Scientist: The target is a DUF995 domain-containing protein from Alphaproteobacteria: MLKYLSLVLLFVSTTVFAESKIETEKLTKAEINSVLIDHTYPLGGKELKKSKGAMYFSSDGTLELIWEGKRGTGKWKAESKSRFCYSQTLWSGKECITLLRNKTDGGFIHVFEGQTRVLKEGAIEKGNKI

The starting antibody Fv is: VH: QVQLLESGAELARPGASVKLSCKASGYTSTSNSRQWVRQRPGQGLEWIGAIYPRRGSLRYSQKFKGKATLTADTSSSTASMQLSSLASEDSAVYYCARDIDDMGYWGQGTSVTVSS VL: DIQMTQSPSSLSASLGGKVTITCKANQDVHDFVAWYQHKPGKGPRLLIYYADKLHSGISSRFSGSGSGRDYSFSISNLEPEDAATYYCLQYFGMPFTFGGGTKLEIK

Predicted starting complex, target first:
């Protein structure tokens, strides 16, 4: 009688290893530009209403920033492999965000400084919302 | 030209605490973000944790929760790590790194020796 | 935690030659892989970041490639000063984790 690990172990293994996987796709420079130009990007949160700040990106490579109520301006540029970089007046140093398309749920995955955030469809809003 | 100046070597007894410091110099950075890494004798590199003062964020490897305490003083561009309840396994070289260019700038390391 | 399996653990090569070191992650790390050179008594030196980007001031003899879980690092035209231990690092997710290291000897 074949009773070693057949159905019971498979059932337990299926339960233990049943997990959701998020599939992602890298964006090109052109796709990064399309997502960001004339859009407002949430910072310190998953959506503008509940975030610590935001960035608005202009086609001329400039940006406007708000962070914890303080306003700044800066420069930005899309890079290859799903990345864009910026610098701005509220603090020094160049910072780069990786933005991946979320193929599983729509929207994007924001990756910065070893942290990820799920940006649902519509979280990056058209127009200057600062 | 960017330099991270780490504090000097430490010799400590079991159960003591030490505080290591890491000061940025060469040009001004207001981020004051720092990563901390150690290397025990004959071992590879281990990530301890990071402090991100602008974001108000602290992150520790689970192994170092309760062992390491990270702080930063933005006015002096200095980050510190306190190691508490020292044991012989805490003997290592401890490095700090700045979060610029994906951790491109590192200190020379601080040796901590815990002897019984 | 994300694990990085680095191989080989040691290797010996001739001046002017080329070596390749690999790291395999136990999950997708989305190109968040860096490569470091480490010599005794010094802090680690960043060579490559974001899988294939050369850090400022680093010789183009160093290169990186890979995606997903599989990453490679190469040194061409080996010089005596390339003798060191090399580490990969994933920095996609915390805790950040290093590979076990590769000790390179130049014979």
């Amino acid at each position: 009688m074949l009773k070693y690990l057949s159905l019971v172990l498979l059932f337990v293994s299926t339960t233990v290893f049943a997990e959701s996987k998020i599939e992602t796709e890298k964006l090109t420079k052109a796709e990064i530009n399309s997502v960001l130009i004339d859009h407002t990007y949430p910072l310190g949160g998953k959506e503008l209403k509940k975030s610590k700040g935001a960035m608005y990106f202009s086609s001329d490579g400039t940006l406007e920033l708000i962070w914890e109520g303080k306003r700044g301006t800066g420069k930005w540029k899309a890079e290859s492999k799903s990345r864009f970089c910026y610098s701005q007046t509220l603090w020094s140093g160049k910072e780069c965000i990786t933005l991946l398309r979320n193929k599983t749920d729509g929207g994007f995955i924001h990756v910065f400084e070893g942290q990820t955030r799920v940006l649902k469809e519509g979280a990056i809003e058209k127009g200057n919302k600062i | 030209q960017v330099q991270l100046l780490e504090s000097g070597a430490e010799l400590a007894r079991p159960g003591a605490s030490v505080k290591l410091s890491c000061k940025a110099s060469g040009y001004t950075s207001t981020s004051n973000s720092r990563q901390w890494v150690r290397q025990r004798p004959g071992q590879g590199l281990e990530w301890i944790g990071a402090i991100y003062p602008r974001r108000g964020s602290l992150r520790y490897s689970q192994k170092f929760k309760g062992k390491a305490t990270l702080t930063a003083d933005t006015s002096s561009s200095t980050a510190s790590m306190q190691l508490s309840s020292l044991a012989s396994e805490d003997s290592a070289v401890y490095y700090c790194a700045r979060d610029i260019d994906d951790m491109g700038y590192w200190g020379q390391g601080t040796s901590v020796t815990v002897s019984s | 935690d994300i694990q990085m399996t680095q191989s080989p653990s040691s290797l010996s090569a001739s001046l002017g030659g080329k070596v390749t070191i690999t790291c395999k992650a136990n999950q997708d790390v989305h190109d968040f892989v860096a490569w470091y050179q480490h010599k005794p008594g010094k802090g680690p030196r960043l060579l490559i970041y974001y899988a294939d980007k050369l850090h400022s001031g680093i010789s183009s003899r160093f290169s990186g490639s890979g995606s997903g879980r599989d990453y490679s690092f190469s040194i061409s035209n080996l010089e005596p000063e390339d003798a060191a231990t090399y580490y990969c690092l994933q920095y996609f997710g915390m805790p950040f984790t290093f590979g076990g290291g590769t000790k390179l000897e130049i014979k």

How does it sit?

Colleague: All structures and binding outcomes here are computed, not measured. Numbering is sequential along each chain, with H: for heavy, L: for light and no prefix for the target. The heavy chain contacts Trp91, Ser92, Glu95 and the Phe112–Gln115 turn. The light chain lies against Thr98, Leu100 and Val111, with salt bridges to Lys26 and Lys81.

Scientist: What happens to binding with H:Asp102→Asn and L:Phe32→Trp?

Colleague: It is predicted to get much weaker, and no reliable pose emerges. H:Asp102 in CDR-H3 has no stable contact, while L:Phe32 in CDR-L1 rests on Thr98 and Val111. Tryptophan may be too bulky there, but either change could be responsible.

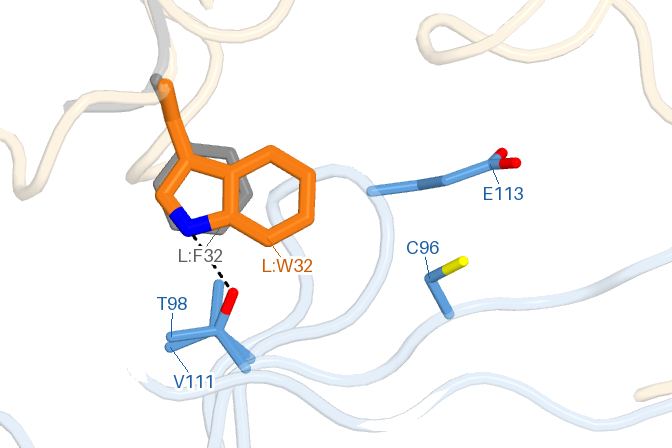
L:Phe32→Trp near Thr98 and Val111, with the old side chain gray, the new one orange and target residues blue. Each close-up shows one of several predicted models, with close polar atoms joined by dashes; the text counts only contacts that most of the models share.

Scientist: Will the target be bound less tightly after L:Tyr49→Asn?

Colleague: Yes, far less tightly in the prediction, again without a dependable pose. This framework tyrosine only grazes Arg83, so contacts don't explain the loss. Its ring may support the neighbouring loops.

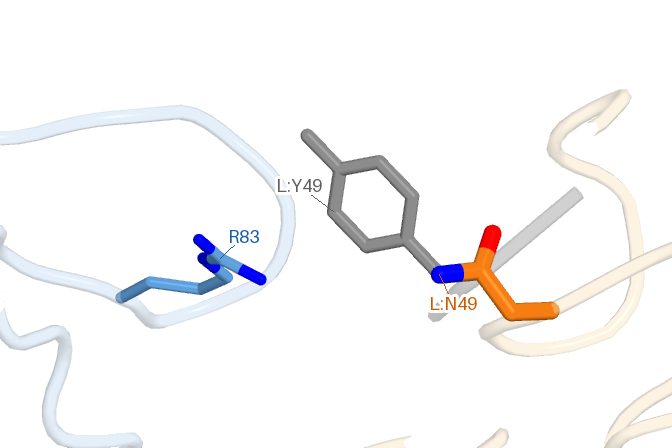
L:Tyr49→Asn beside Arg83.

Scientist: Does the H:Tyr52→Phe variant gain or lose affinity?

Colleague: It gains predicted affinity and becomes the template, the design we build on. Both rings pack against Glu113 from CDR-H2, so the hydroxyl seems dispensable. Elsewhere, L:Met94 gains contact with Gln115 and H:Arg55 loses a backbone hydrogen bond to Lys52.

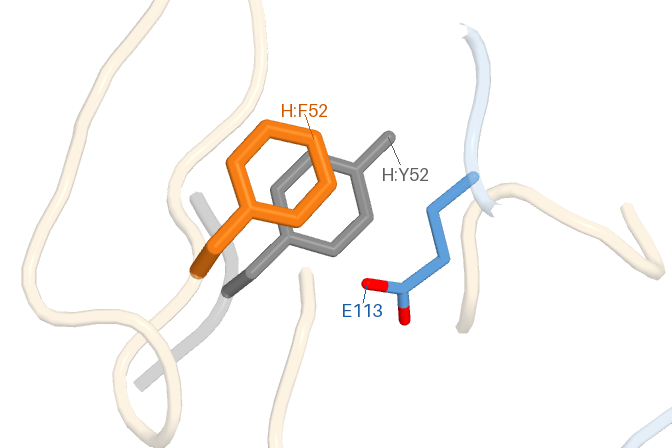
H:Tyr52→Phe beside Glu113.

Scientist: Predict the effect of H:Asp99→Ser with L:His30→Ala on complex formation.

Colleague: It is predicted to be favoured, and both changes join the template. Neither residue at H:99 makes a stable contact, though the aspartate lay near the like-charged Glu113 in the starting design. In CDR-L1, histidine packs on Leu100, while alanine just brushes it and Thr24. The pose shifts, bringing H:Arg55 to Trp67 and Tyr86. Less charge or less bulk could help; this step can't separate them.

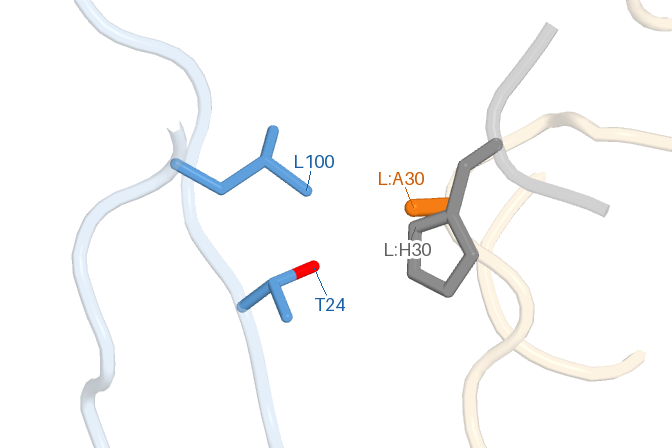
L:His30→Ala near Thr24 and Leu100.

Scientist: What happens if we go with H:Arg55→Ile?

Colleague: Predicted binding gets weaker, so the arginine stays. Isoleucine still touches Trp67, but gives up the Tyr86 hydrogen bond, the Glu95 salt bridge and packing on Phe112. A short, branched side chain probably lacks the reach for this patch.

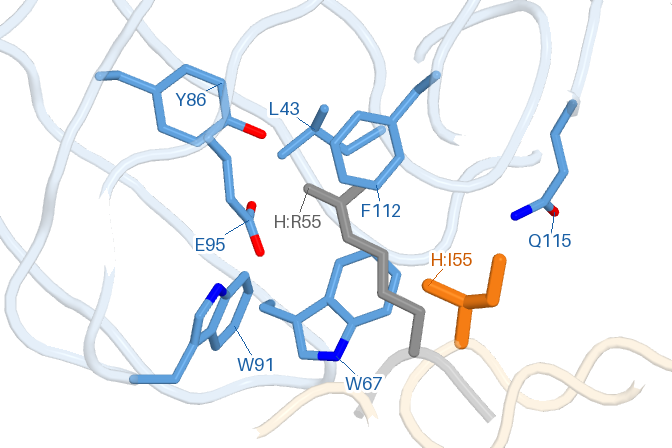
H:Arg55→Ile among Trp67, Tyr86, Glu95 and Phe112.

Scientist: Is the target held less tightly after L:Met94→Ser?

Colleague: No, about equally tightly in the model, and the template stands. This CDR-L3 position keeps its backbone-to-backbone hydrogen bond with Gly114. Serine trades methionine's packing for another hydrogen bond to that backbone, apparently an even exchange.

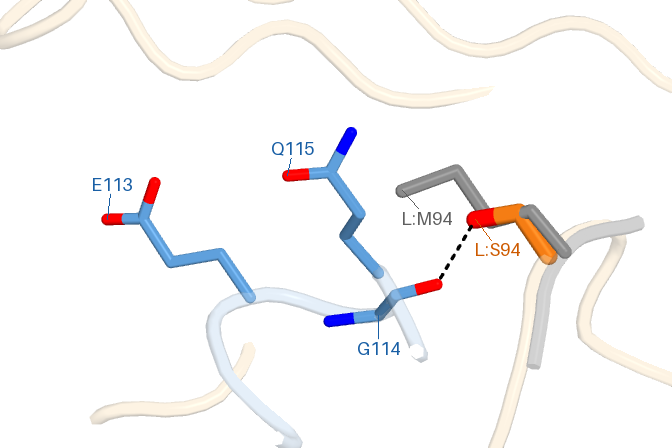
L:Met94→Ser beside Glu113, Gly114 and Gln115.

Scientist: Does H:Arg55→Tyr together with L:Met94→Ser gain or lose affinity?

Colleague: It loses a great deal of predicted affinity. Tyrosine packs against Gly44, Trp67 and Phe112 but lacks arginine's polar bonds. The pose moves, and L:Ser94 loses hold of Gly114. Since serine alone is tolerated, the tyrosine or the pairing is the likely cause.

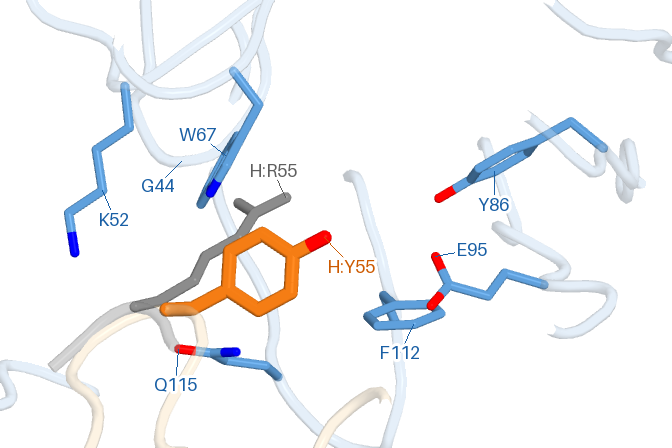
H:Arg55→Tyr near Gly44, Trp67, Glu95 and Phe112, with the old binder laid onto the new pose.

Scientist: How would H:Ile100→Arg and L:Ala30→Tyr affect complex formation?

Colleague: It is predicted to be strongly disfavoured. In CDR-H3, packing on Glu113 gives way to a hydrogen bond with the Lys94 backbone. L:Tyr30 packs on Thr24 and Leu100 and hydrogen-bonds to Thr24. But the pose shifts, and H:Arg55 leaves Trp67 and Tyr86. Either larger residue may be displacing the binder.

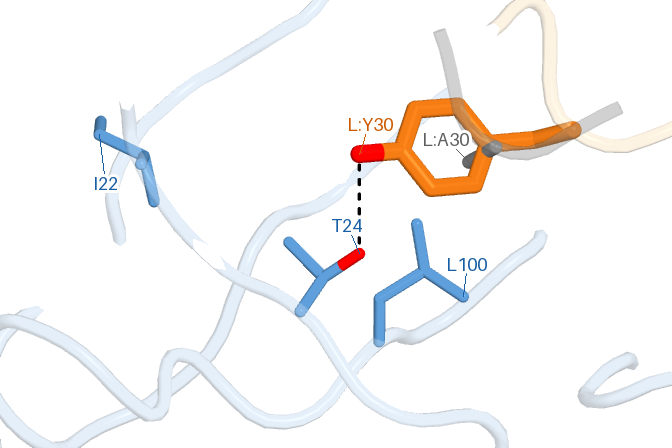
L:Ala30→Tyr near Ile22, Thr24 and Leu100.

Scientist: What does L:Phe32→Asn do to binding?

Colleague: It improves in the prediction, and this becomes the template. Packing on Thr98 and Val111 is replaced by a hydrogen bond to Thr98, whose hydroxyl suits an amide partner. The binder resettles, with H:Ser99 bonding to Glu113 and H:Phe52 reaching Phe112, though H:Arg54 loses its Glu95 salt bridge. The benefit may come from that overall fit.

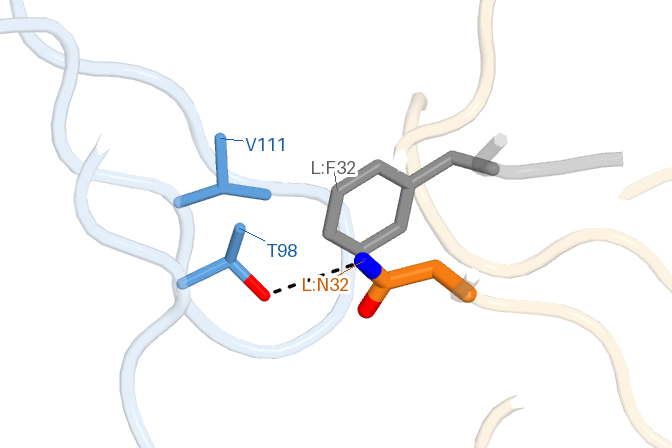
L:Phe32→Asn beside Thr98 and Val111.

Scientist: Will H:Arg54→Leu loosen the complex?

Colleague: No, predicted binding is about the same, so we keep the template. Leucine still packs on Trp91, though hydrogen bonds to the Leu90 backbone and, elsewhere, to Glu113 disappear. Nonpolar contact with the tryptophan may be enough here.

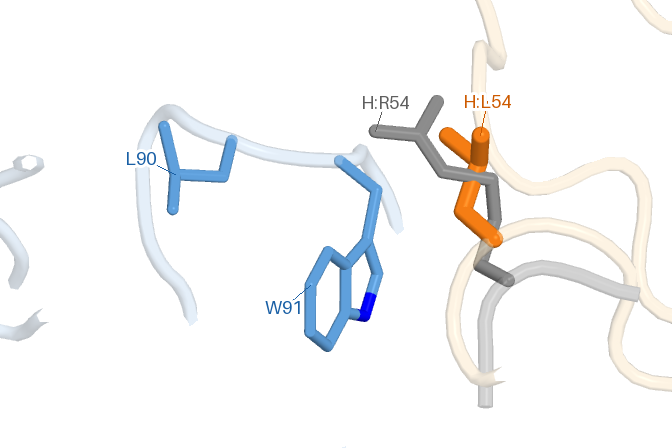
H:Arg54→Leu beside Leu90 and Trp91.

Scientist: Tell me whether L:Gly93→Val gains or loses affinity.

Colleague: Neither; predicted affinity is essentially unchanged, and glycine stays. Glycine skims Gly114, and valine adds only a glancing contact with Thr116, probably too little to matter.

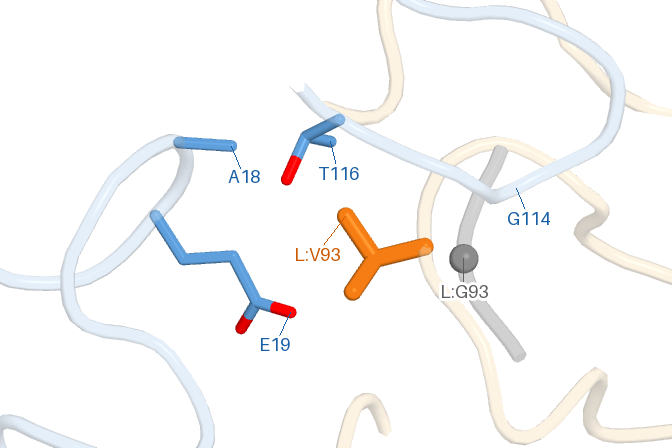
L:Gly93→Val near Gly114 and Thr116.

Scientist: What is the outlook for complex formation with L:Phe92→Val?

Colleague: It is predicted to be largely unaffected, and the template stands. Phenylalanine covers Leu100 and Val111, whereas valine reaches only Val111. A smaller hydrophobic group seems sufficient.

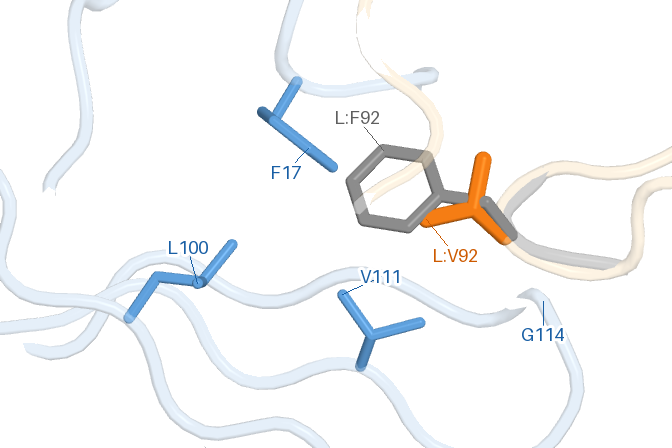
L:Phe92→Val near Leu100 and Val111.

Scientist: What happens with H:Thr30→Trp?

Colleague: Nothing much in the prediction, so threonine stays. This CDR-H1 position loses its side-chain hydrogen bond to Ser92 but keeps the one from its backbone, which may explain the tolerance.

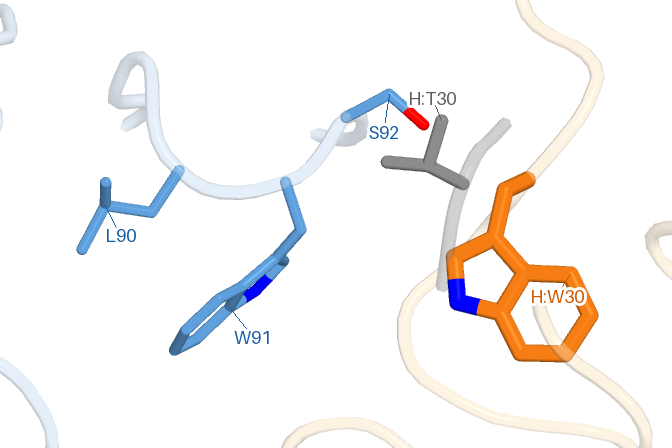
H:Thr30→Trp near Leu90, Trp91 and Ser92.

Scientist: Will the target be bound less tightly after H:Arg55→Tyr with L:Met94→Thr?

Colleague: No, about as tightly by prediction, and neither is adopted. Tyrosine again swaps polar bonds for packing on Gly44 and Trp67. This time L:Thr94 keeps the Gly114 backbone bond and H:Arg54 picks up Glu95, which may compensate. Both the template and the partner change differ from the earlier tyrosine step, so context seems to matter.

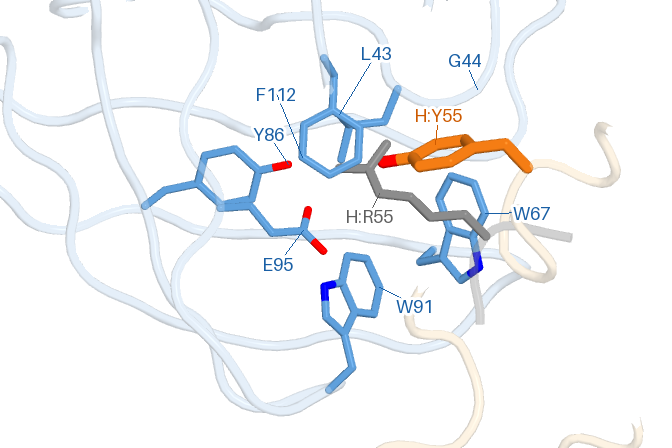
H:Arg55→Tyr among Gly44, Trp67, Tyr86, Glu95 and Phe112.

Scientist: Does H:Phe52→Trp with H:Ser57→Lys gain or lose affinity?

Colleague: Neither, as modelled, so the template holds. Tryptophan keeps the packing on Phe112, Glu113 and Gln115 and adds a hydrogen bond to Glu113. Lysine forfeits serine's hydrogen bond to Gln115. The effects may cancel.

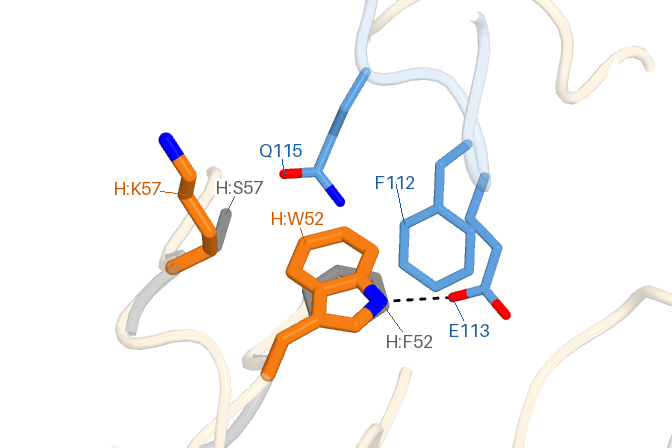
H:Phe52→Trp and H:Ser57→Lys near Phe112, Glu113 and Gln115.

Scientist: Which design is best overall?

Colleague: The one carrying H:Tyr52→Phe, H:Asp99→Ser, L:His30→Ala and L:Phe32→Asn. It has a confidently modelled interface and is predicted to bind far better than the start: VH: QVQLLESGAELARPGASVKLSCKASGYTSTSNSRQWVRQRPGQGLEWIGAIFPRRGSLRYSQKFKGKATLTADTSSSTASMQLSSLASEDSAVYYCARSIDDMGYWGQGTSVTVSS VL: DIQMTQSPSSLSASLGGKVTITCKANQDVADNVAWYQHKPGKGPRLLIYYADKLHSGISSRFSGSGSGRDYSFSISNLEPEDAATYYCLQYFGMPFTFGGGTKLEIK

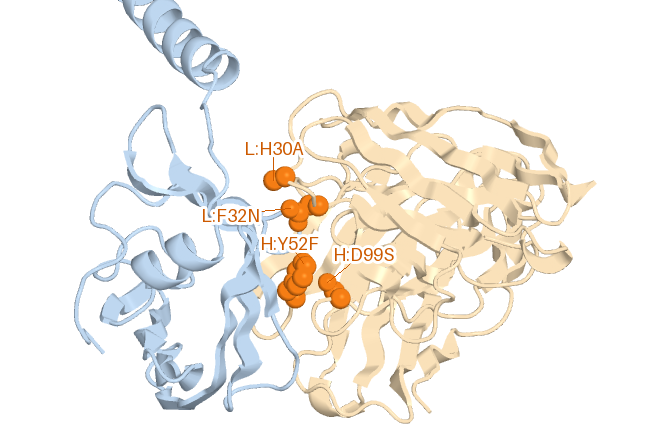
The final complex, with the target pale blue, the binder pale orange and side chains that differ from the start as orange spheres.

Scientist: So what does this target want?

Colleague: The predictions favour gripping the Phe112–Gln115 turn with phenylalanine at H:52, a neutral hydrogen-bonding residue at H:99 and backbone bonds from H:Ile100, L:Tyr91 and L:Met94. They favour a small amide at L:32 facing Thr98, and arginine at H:55 reaching Tyr86 and Glu95, though tyrosine can serve there in one setting. Alanine at L:30 accompanies a predicted gain, as half of a pair.

Nonpolar contact seems adequate at H:54 and L:92. Charge pairing also persists, untested by any change: L:Asp31 with Lys26 and Lys81, L:Asp52 with Lys81, and L:Lys53 with Glu79.

The predictions argue against asparagine at L:49 and isoleucine at H:55. Be wary too of bulk at L:30, L:32 and H:100, although that evidence comes from paired changes.